Designing a minibinder against a Pseudomonas LprI domain protein

A tryptophan on a beta strand, with helices close by, is the landmark of this site on the target, a lysozyme inhibitor LprI N-terminal domain-containing protein from Pseudomonas. The binder is a 93-residue minibinder. The structures, like the effect of each sequence change, come from computed predictions rather than measurement.

Target sequence: MRQWSGHARYLAEWAVHNNRVDYASVCTNHRRGSIDYRECRKAVKQHFKRICQQSRERYAQSADAEALAREQRYCSAANGFSPMG

Starting binder: QVEVEVRLGEVAEEEEEEEEEGELNAVFVEYSIDGDALAIQIIGTDDEREVRRVLRRYLRRALREGLRLVLRVSSPRKRRRLRRILEELLREL

Here is the predicted structure of the unmutated complex.
């Protein structure tokens, strides 16, 4: 079992440009070709799916422009990002 | 040397997500570079130790690349907390 207070969790990062996730940027804080890089990108793909679902629910509750932008950003990534190394 | 701003808004409201650790075991950072600003949002943690580790990393990156660091937060409470942490970190440099 891992928790932040007892064990360091790894960092997963990505860039956004014009409300779109830059897929090539995902997890480049890890060395390309490493196990950590592949595991990080798989974790981010799952995270994009979770954020997409959460953003759809938020947009259904509050149809504002920011909620729409977030839904578009992460649901596009959830469908289009491939973690394949 | 590093200019820092904590900006409220421009992000979706953050819920209390630490209730469930999740299978991913990762701290997430969304970032963007706009002109001379490195803007970040930290996702999936409200543990101060994790926040400090991430902030040190991005402060060092901002210094190295000659960028301003901008932290995007969803609430005034988080803005105040992050400002305190940043002030402490800047004194440690």
């Amino acid at each position: 079992m891992r928790q932040w207070s007892g064990h360091a969790r790894y960092l997963a990062e990505w860039a956004v440009h014009n409300n779109r996730v830059d897929y090539a940027s995902v997890c480049t804080n890890h060395r390309r070709g490493s196990i950590d890089y592949r595991e990080c990108r798989k974790a981010v793909k799952q995270h994009f799916k979770r954020i997409c679902q959460q953003s759809r629910e938020r947009y259904a509750q509050s149809a504002d422009a920011e909620a729409l932008a977030r839904e578009q950003r992460y649901c596009s990534a959830a469908n289009g990002f491939s973690p394949m190394g | 040397q590093v200019e820092v701003e904590v900006r409220l808004g421009e992000v979706a409201e953050e819920e209390e997500e630490e209730e469930e650790e999740g299978e991913l075991n990762a701290v997430f950072v969304e970032y963007s570079i706009d002109g001379d600003a490195l803007a970040i949002q930290i996702i999936g943690t409200d543990d101060e130790r994790e926040v400090r580790r991430v902030l040190r990393r991005y402060l060092r990156r901002a210094l190295r690349e000659g960028l301003r660091l901008v932290l995007r937060v969803s609430s005034p409470r988080k803005r105040r907390r992050l400002r305190r942490i940043l002030e402490e970190l800047l004194r440690e440099l």

Target residues are marked as such; all others are the binder's. At the start, the binder's second strand pairs with the target through backbone hydrogen bonds from V27, V29 and Y31 to target Y10, A12, W14 and V16. F28 lies against target A12, W14, V44 and H47, while the binder's first helix meets target R9, L11 and E13. Each variant is built on the best design so far, the baseline, and compared with it.

1. Problem: How do R49→M and E50→I alter the way the binder recognises the target? Solution: Predicted recognition is about the same, and the baseline stays. In the first helix, R49 grazes target W4 and S5, whereas methionine finds no steady partner. E50 gives up a salt bridge with target R9, and isoleucine rests against target W4. The pose shifts, and V27 and G44 also lose contacts with target R9. New hydrophobic packing may offset these losses.

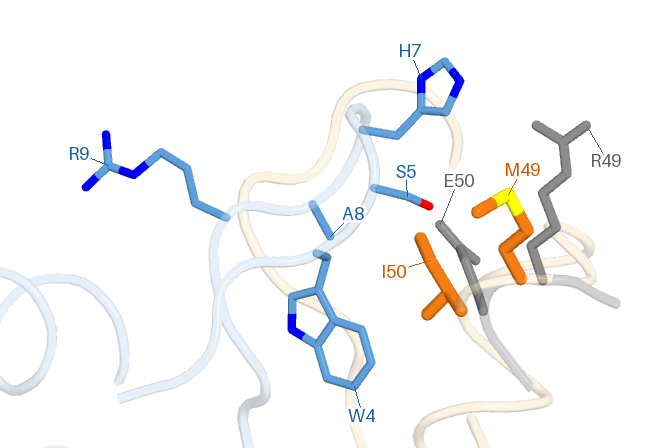
E50→I and R49→M near target W4, S5 and R9, with old side chains gray, new ones orange and target residues blue. Throughout, dashed lines are the polar contacts of just the one model drawn; the text follows the consensus of the predictions, so the two can differ.

2. Problem: Is A12→G with N25→D an upgrade over the baseline? Solution: No, it is a predicted sideways move and is not kept. Both are loop positions. Glycine loses alanine's contact with target R70, while aspartate, like asparagine, only brushes target R9 and Y10. L24 gains a backbone hydrogen bond to target R9. The small alanine contact seems dispensable.

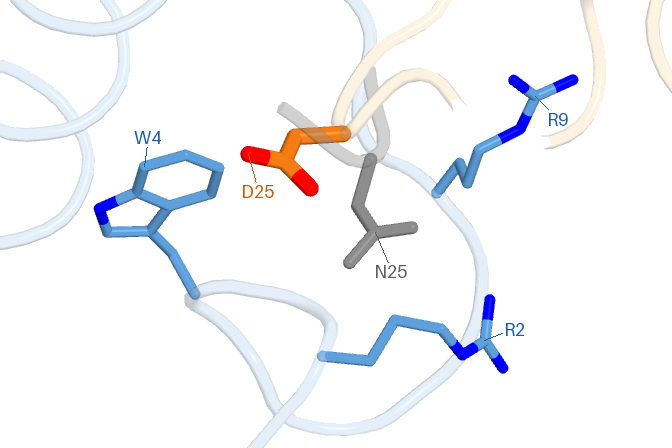
N25→D with target R2, W4 and R9.

3. Problem: Do E13→D and Y31→F help or hurt? Solution: Neither, by prediction, so the baseline stands. The shorter acid at loop position 13 loses a faint contact with target R58. On the strand, phenylalanine keeps tyrosine's packing against target E13, W14 and A15, along with the backbone pairing, suggesting that the hydroxyl adds little.

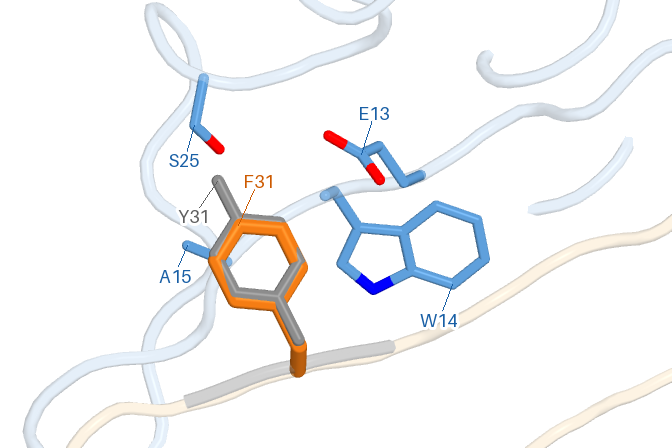
Y31→F beside target E13, W14, A15 and S25.

4. Problem: Does E21→G with G44→N make a stronger binder than the baseline, or a weaker one? Solution: A stronger one is predicted, and it becomes the baseline. Loop position 21 has no steady target contact before or after. In another loop, G44 makes a backbone hydrogen bond to target R9, which asparagine only grazes here. These contacts do not explain the gain, and neither change can be credited alone.

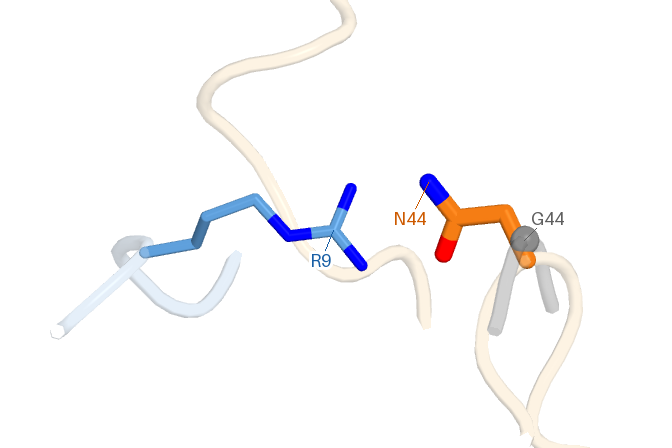
G44→N beside target R9.

5. Problem: How do V11→H and V29→R alter recognition? Solution: Predicted recognition worsens greatly, and both are discarded. In the baseline, loop residue V11 leans on target R58, and V29 packs against target L11 in the middle of the paired strand. The variant cannot be placed on the target reliably, so its contacts are unknown. A long, charged arginine plausibly suits that leucine poorly, though the histidine may share the blame.

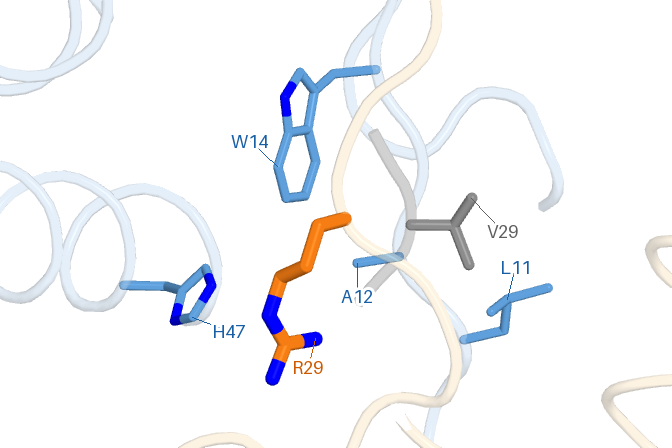
V29→R with target L11, A12, W14 and H47.

6. Problem: Is L24→G with A26→P an upgrade? Solution: No, predicted binding is about level, and the baseline stays. Just before the strand, proline extends alanine's contact with target Y10 to target A12 and A43. However, position 24 loses its backbone hydrogen bond to target R9. The pose shifts, and N25 switches its backbone bond from target Y10 to R9. The two changes may cancel, or both may matter little.

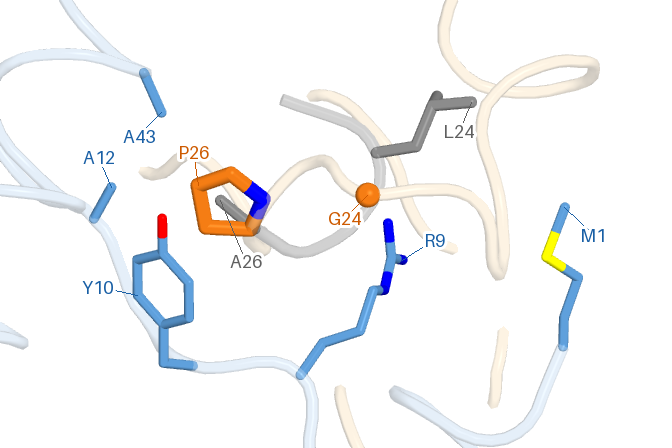
A26→P and L24→G near target R9, Y10, A12 and A43.

7. Problem: Do N25→G and Y31→G help or hurt? Solution: They hurt predicted binding and are dropped. Both positions keep their backbone hydrogen bonds, but position 31 no longer covers target E13, W14 and A15. Since phenylalanine is tolerated there, losing the ring is a likely cause, although either glycine could also loosen the backbone.

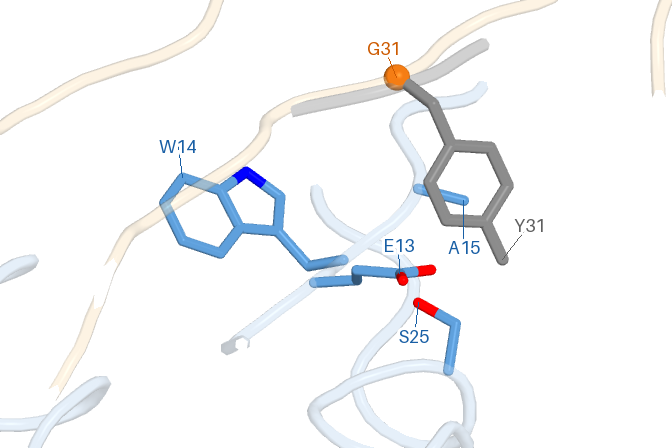
Y31→G beside target E13, W14, A15 and S25.

8. Problem: Is the T45→E, R53→E variant a stronger binder or a weaker one? Solution: It is predicted to be weaker and is set aside. Loop position 45 loses its light touch on target R9. Helix position 53 trades glancing contacts with target A8 and R9 for packing against target W4. New contacts appear elsewhere, including a salt bridge from E10 to target R73, so the contacts leave the decline unexplained. Extra acids near the binder's own E50 might repel one another.

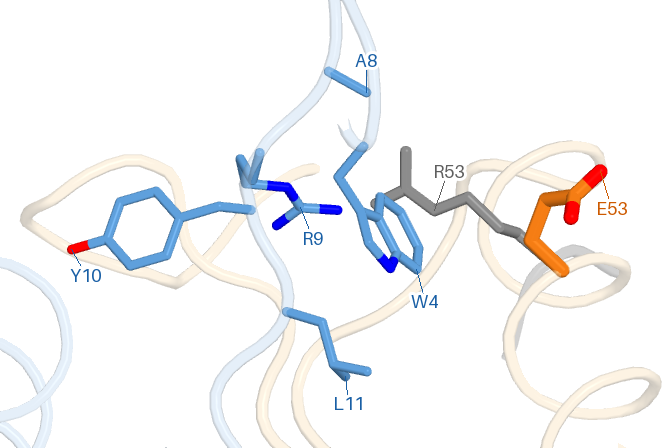
R53→E near target W4, A8 and R9.

9. Problem: What do E13→L and E23→F do to recognition? Solution: It is essentially unchanged in the prediction, and neither is kept. Both sit in a loop, where leucine skims target H47 and Q54. Phenylalanine still lies against target R50 but cannot form E23's salt bridge. That bridge may be dispensable, or a new one between E10 and target R58 may compensate.

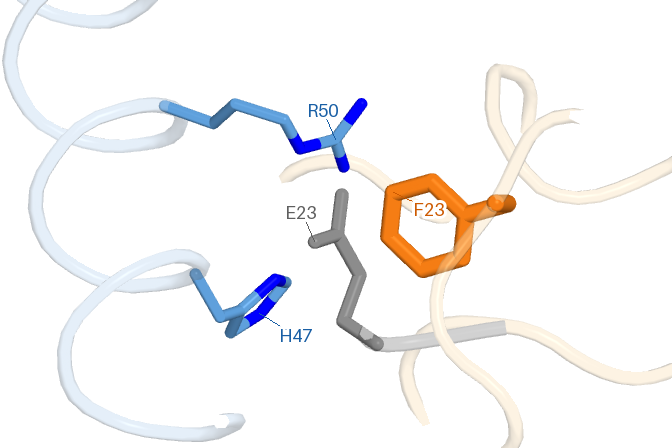
E23→F near target H47 and R50, with the old binder laid onto the new pose.

10. Problem: Are N25→E and V27→I an upgrade? Solution: No, the computed result is a sideways move, leaving the baseline in place. Position 25 keeps its backbone bond to target Y10. Isoleucine, branched and suited to strands like valine, preserves packing against target R9 and pairing with target Y10 and A12. T45 gains a hydrogen bond to target R9 without evident benefit.

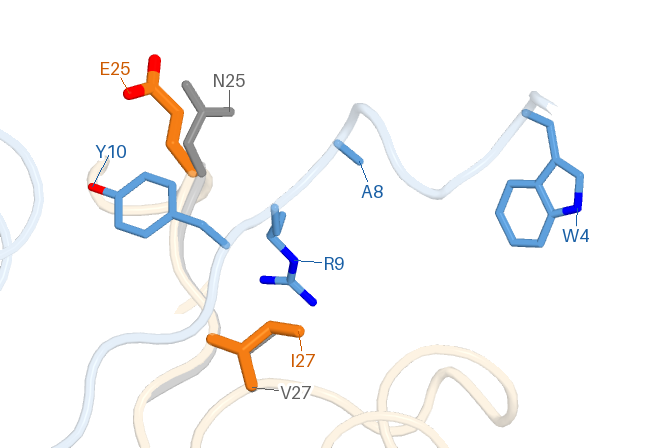
V27→I and N25→E near target W4, A8, R9 and Y10.

11. Problem: Do L24→M and F28→W help or hurt? Solution: They hurt modelled binding and are rejected. Position 24 loses its backbone bond to target R9 and just brushes target Y10. Tryptophan keeps phenylalanine's contacts with target A12, W14, V44 and H47 and adds target A43. The larger ring may fit this pocket less comfortably despite touching more of it, but the methionine's effect cannot be separated.

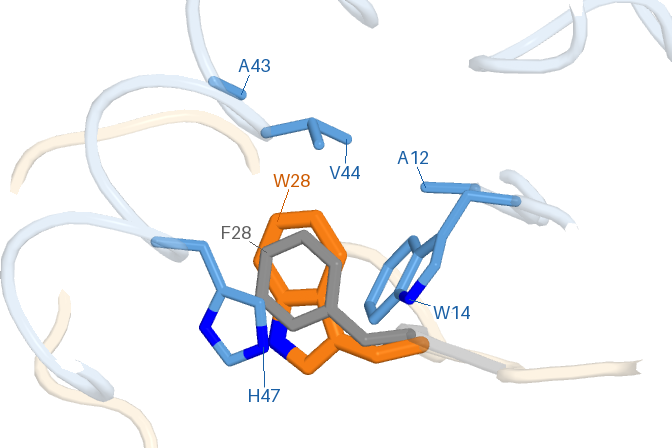
F28→W among target A12, W14, A43, V44 and H47.

12. Problem: Do E19→L and E23→R give a stronger binder or a weaker one? Solution: Neither; it is predicted to bind equivalently, so the baseline holds. Loop position 19 has no steady partner either way. Arginine at 23 loses both the packing and the salt bridge with target R50, as might be expected between like charges. This again suggests that the bridge contributes little.

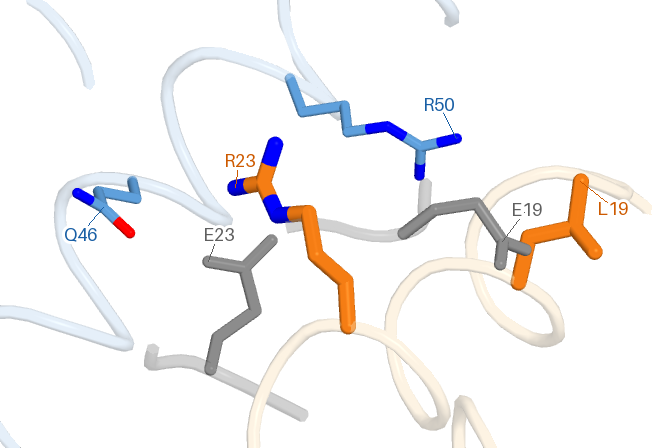
E19→L and E23→R with target Q46 and R50, the old binder overlaid on the new pose.

13. Problem: How do E17→D and E30→Y affect recognition? Solution: Predicted recognition holds steady, and neither is carried forward. Loop position 17 remains without a stable contact. On the strand, tyrosine retains packing against target W14 and V16 but loses glutamate's salt bridge to target R73 and hydrogen bond to target Y74. The packing may be enough, or E10's new bridge to target R73 may fill the gap.

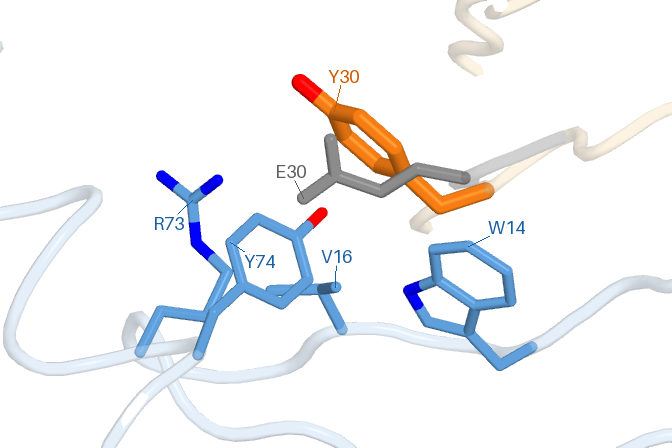
E30→Y among target W14, V16, R73 and Y74.

14. Problem: Is E17→V with N25→E an upgrade? Solution: No, it is predicted to match the baseline, which stays. Neither residue at 17 engages the target steadily. Glutamate at 25 here loses the backbone bond to target Y10, only grazing target R9 and Y10, while binder E13 gains a salt bridge with target R58. These loop contacts seem able to rearrange at little cost.

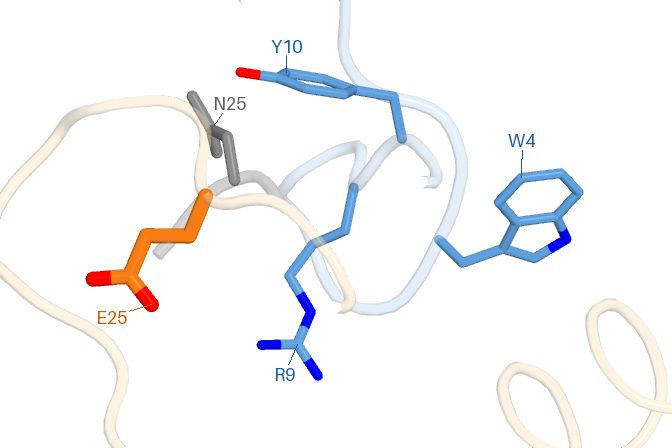
N25→E near target W4, R9 and Y10.

15. Problem: Do E13→A and E20→K help or hurt? Solution: Neither, in the prediction, and they are not kept. The two loop glutamates have no steady partners. Alanine lightly touches target R58, and lysine brings a positive charge near target R50. A mobile, exposed loop could plausibly absorb that repulsion.

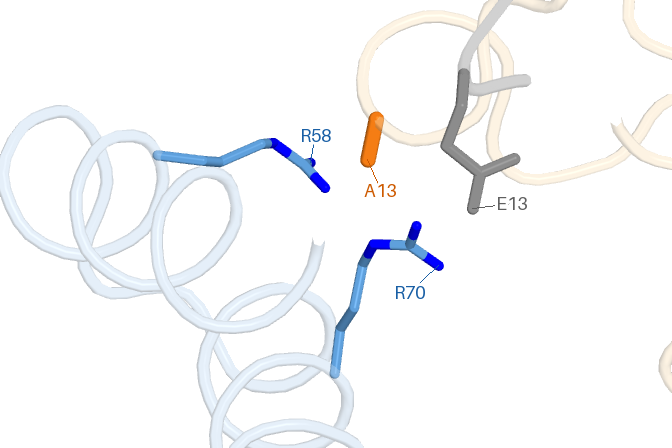
E13→A with target R58 and R70, the old binder overlaid on the new pose.

16. Problem: Is the E17→K, Y58→V variant stronger or weaker? Solution: It is expected to bind more weakly, so the baseline remains. Lysine at 17 gains a faint contact with target R50. In the first helix, valine cannot supply Y58's hydrogen bond to target E13. Nearby packing rearranges: V29 and R57 lose target L11, Y31 loses target E13, and V27 and V29 pick up those partners respectively. Position 17 tolerates other changes, which points toward the lost tyrosine, though lysine's charge may contribute.

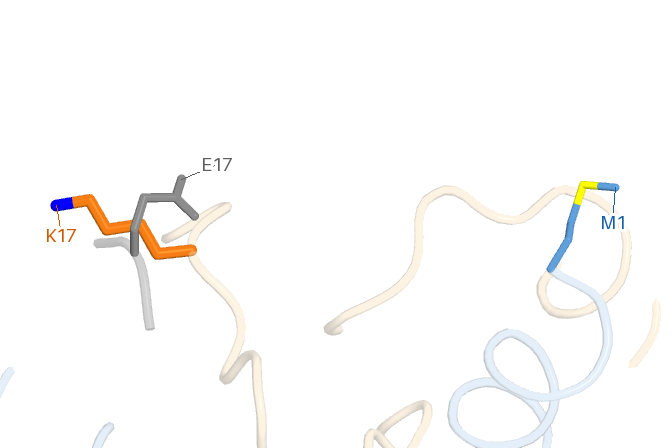
E17→K with target M1.

17. Problem: How do V11→E and A26→P alter recognition? Solution: Predicted recognition improves, and this variant becomes the baseline. Where valine simply rests against target R58, glutamate forms a salt bridge and adds a backbone hydrogen bond to target E66. Proline again reaches target Y10, A12 and A43, and N25 again switches its backbone bond from target Y10 to R9. Proline brings no net gain alongside L24→G, so the charge pair may be decisive, but no variant isolates it.

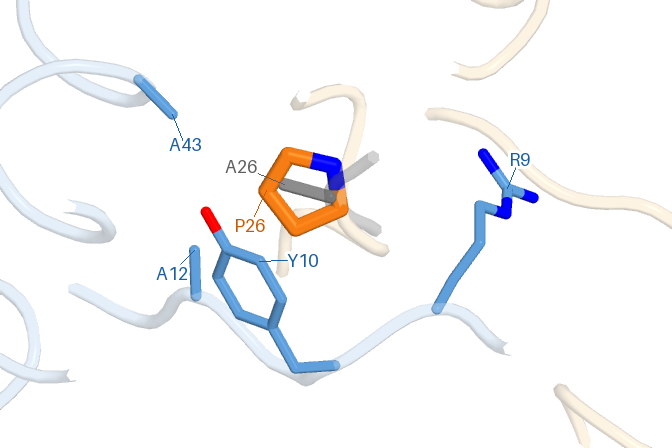
A26→P near target R9, Y10, A12 and A43.

18. Problem: Is E18→A with F28→A an upgrade? Solution: No, it is a large predicted downgrade and is discarded. Loop position 18 has no steady contact in either form. Alanine at 28 retains only target W14, losing target A12, V44 and H47. The pose shifts, P26 leaves target A12 and A43, and N25 loses its bond to target R9. The emptied pocket is the likely cause, and new packing against target L11 and E13 does not make up for it.

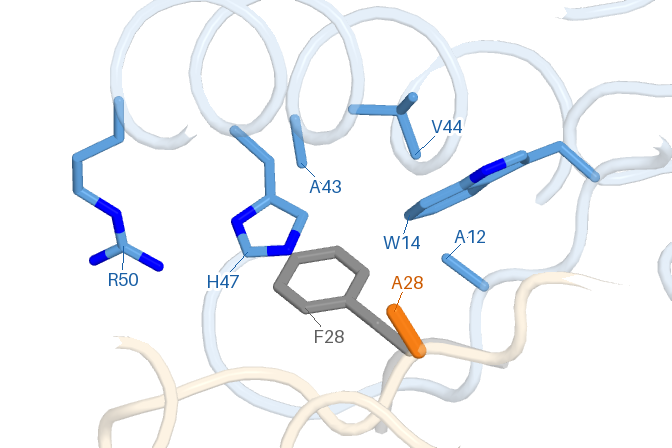
F28→A among target A12, W14, A43, V44 and H47.

The best design overall is variant 17, which carries V11→E, E21→G, A26→P and G44→N. It has a confidently modelled interface and is predicted to bind better than the start.

Final binder: QVEVEVRLGEEAEEEEEEEEGGELNPVFVEYSIDGDALAIQIINTDDEREVRRVLRRYLRRALREGLRLVLRVSSPRKRRRLRRILEELLREL

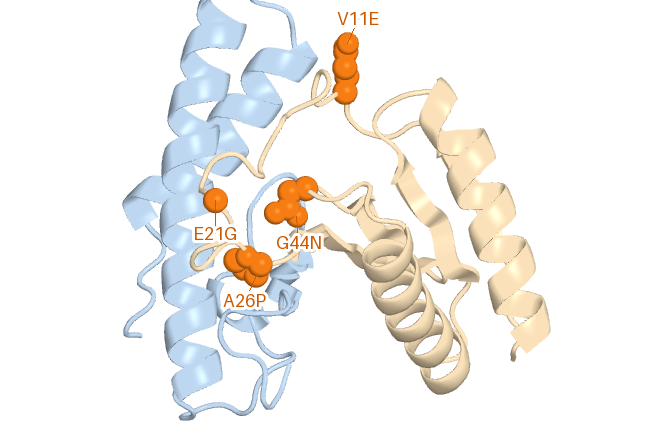
The final complex, with the target pale blue, the binder pale orange and side chains that differ from the start as orange spheres.

The predictions favor a binder strand that pairs with target Y10 through V16 and packs around target W14. Along it, they favor a branched hydrophobic residue at 27, phenylalanine at 28, valine at 29 and an aromatic ring at 31, while position 30 accepts glutamate or tyrosine. In the helix, Y58 appears to support this arrangement by hydrogen bonding to target E13.

At the edges, the favored changes come in pairs: glutamate at 11 facing target R58 together with proline at 26 against target Y10, A12 and A43, and, for unclear reasons, glycine at 21 with asparagine at 44. Loop positions 13, 19, 20 and 23 appear tolerant.

With the caution that every change is tested beside another, the predictions disfavor alanine at 28 and arginine at 29 most strongly, followed by tryptophan at 28, glycine at 31, valine at 58 and paired acids at 45 and 53. They favor preserving the fit of the central strand over simply adding contacts around it.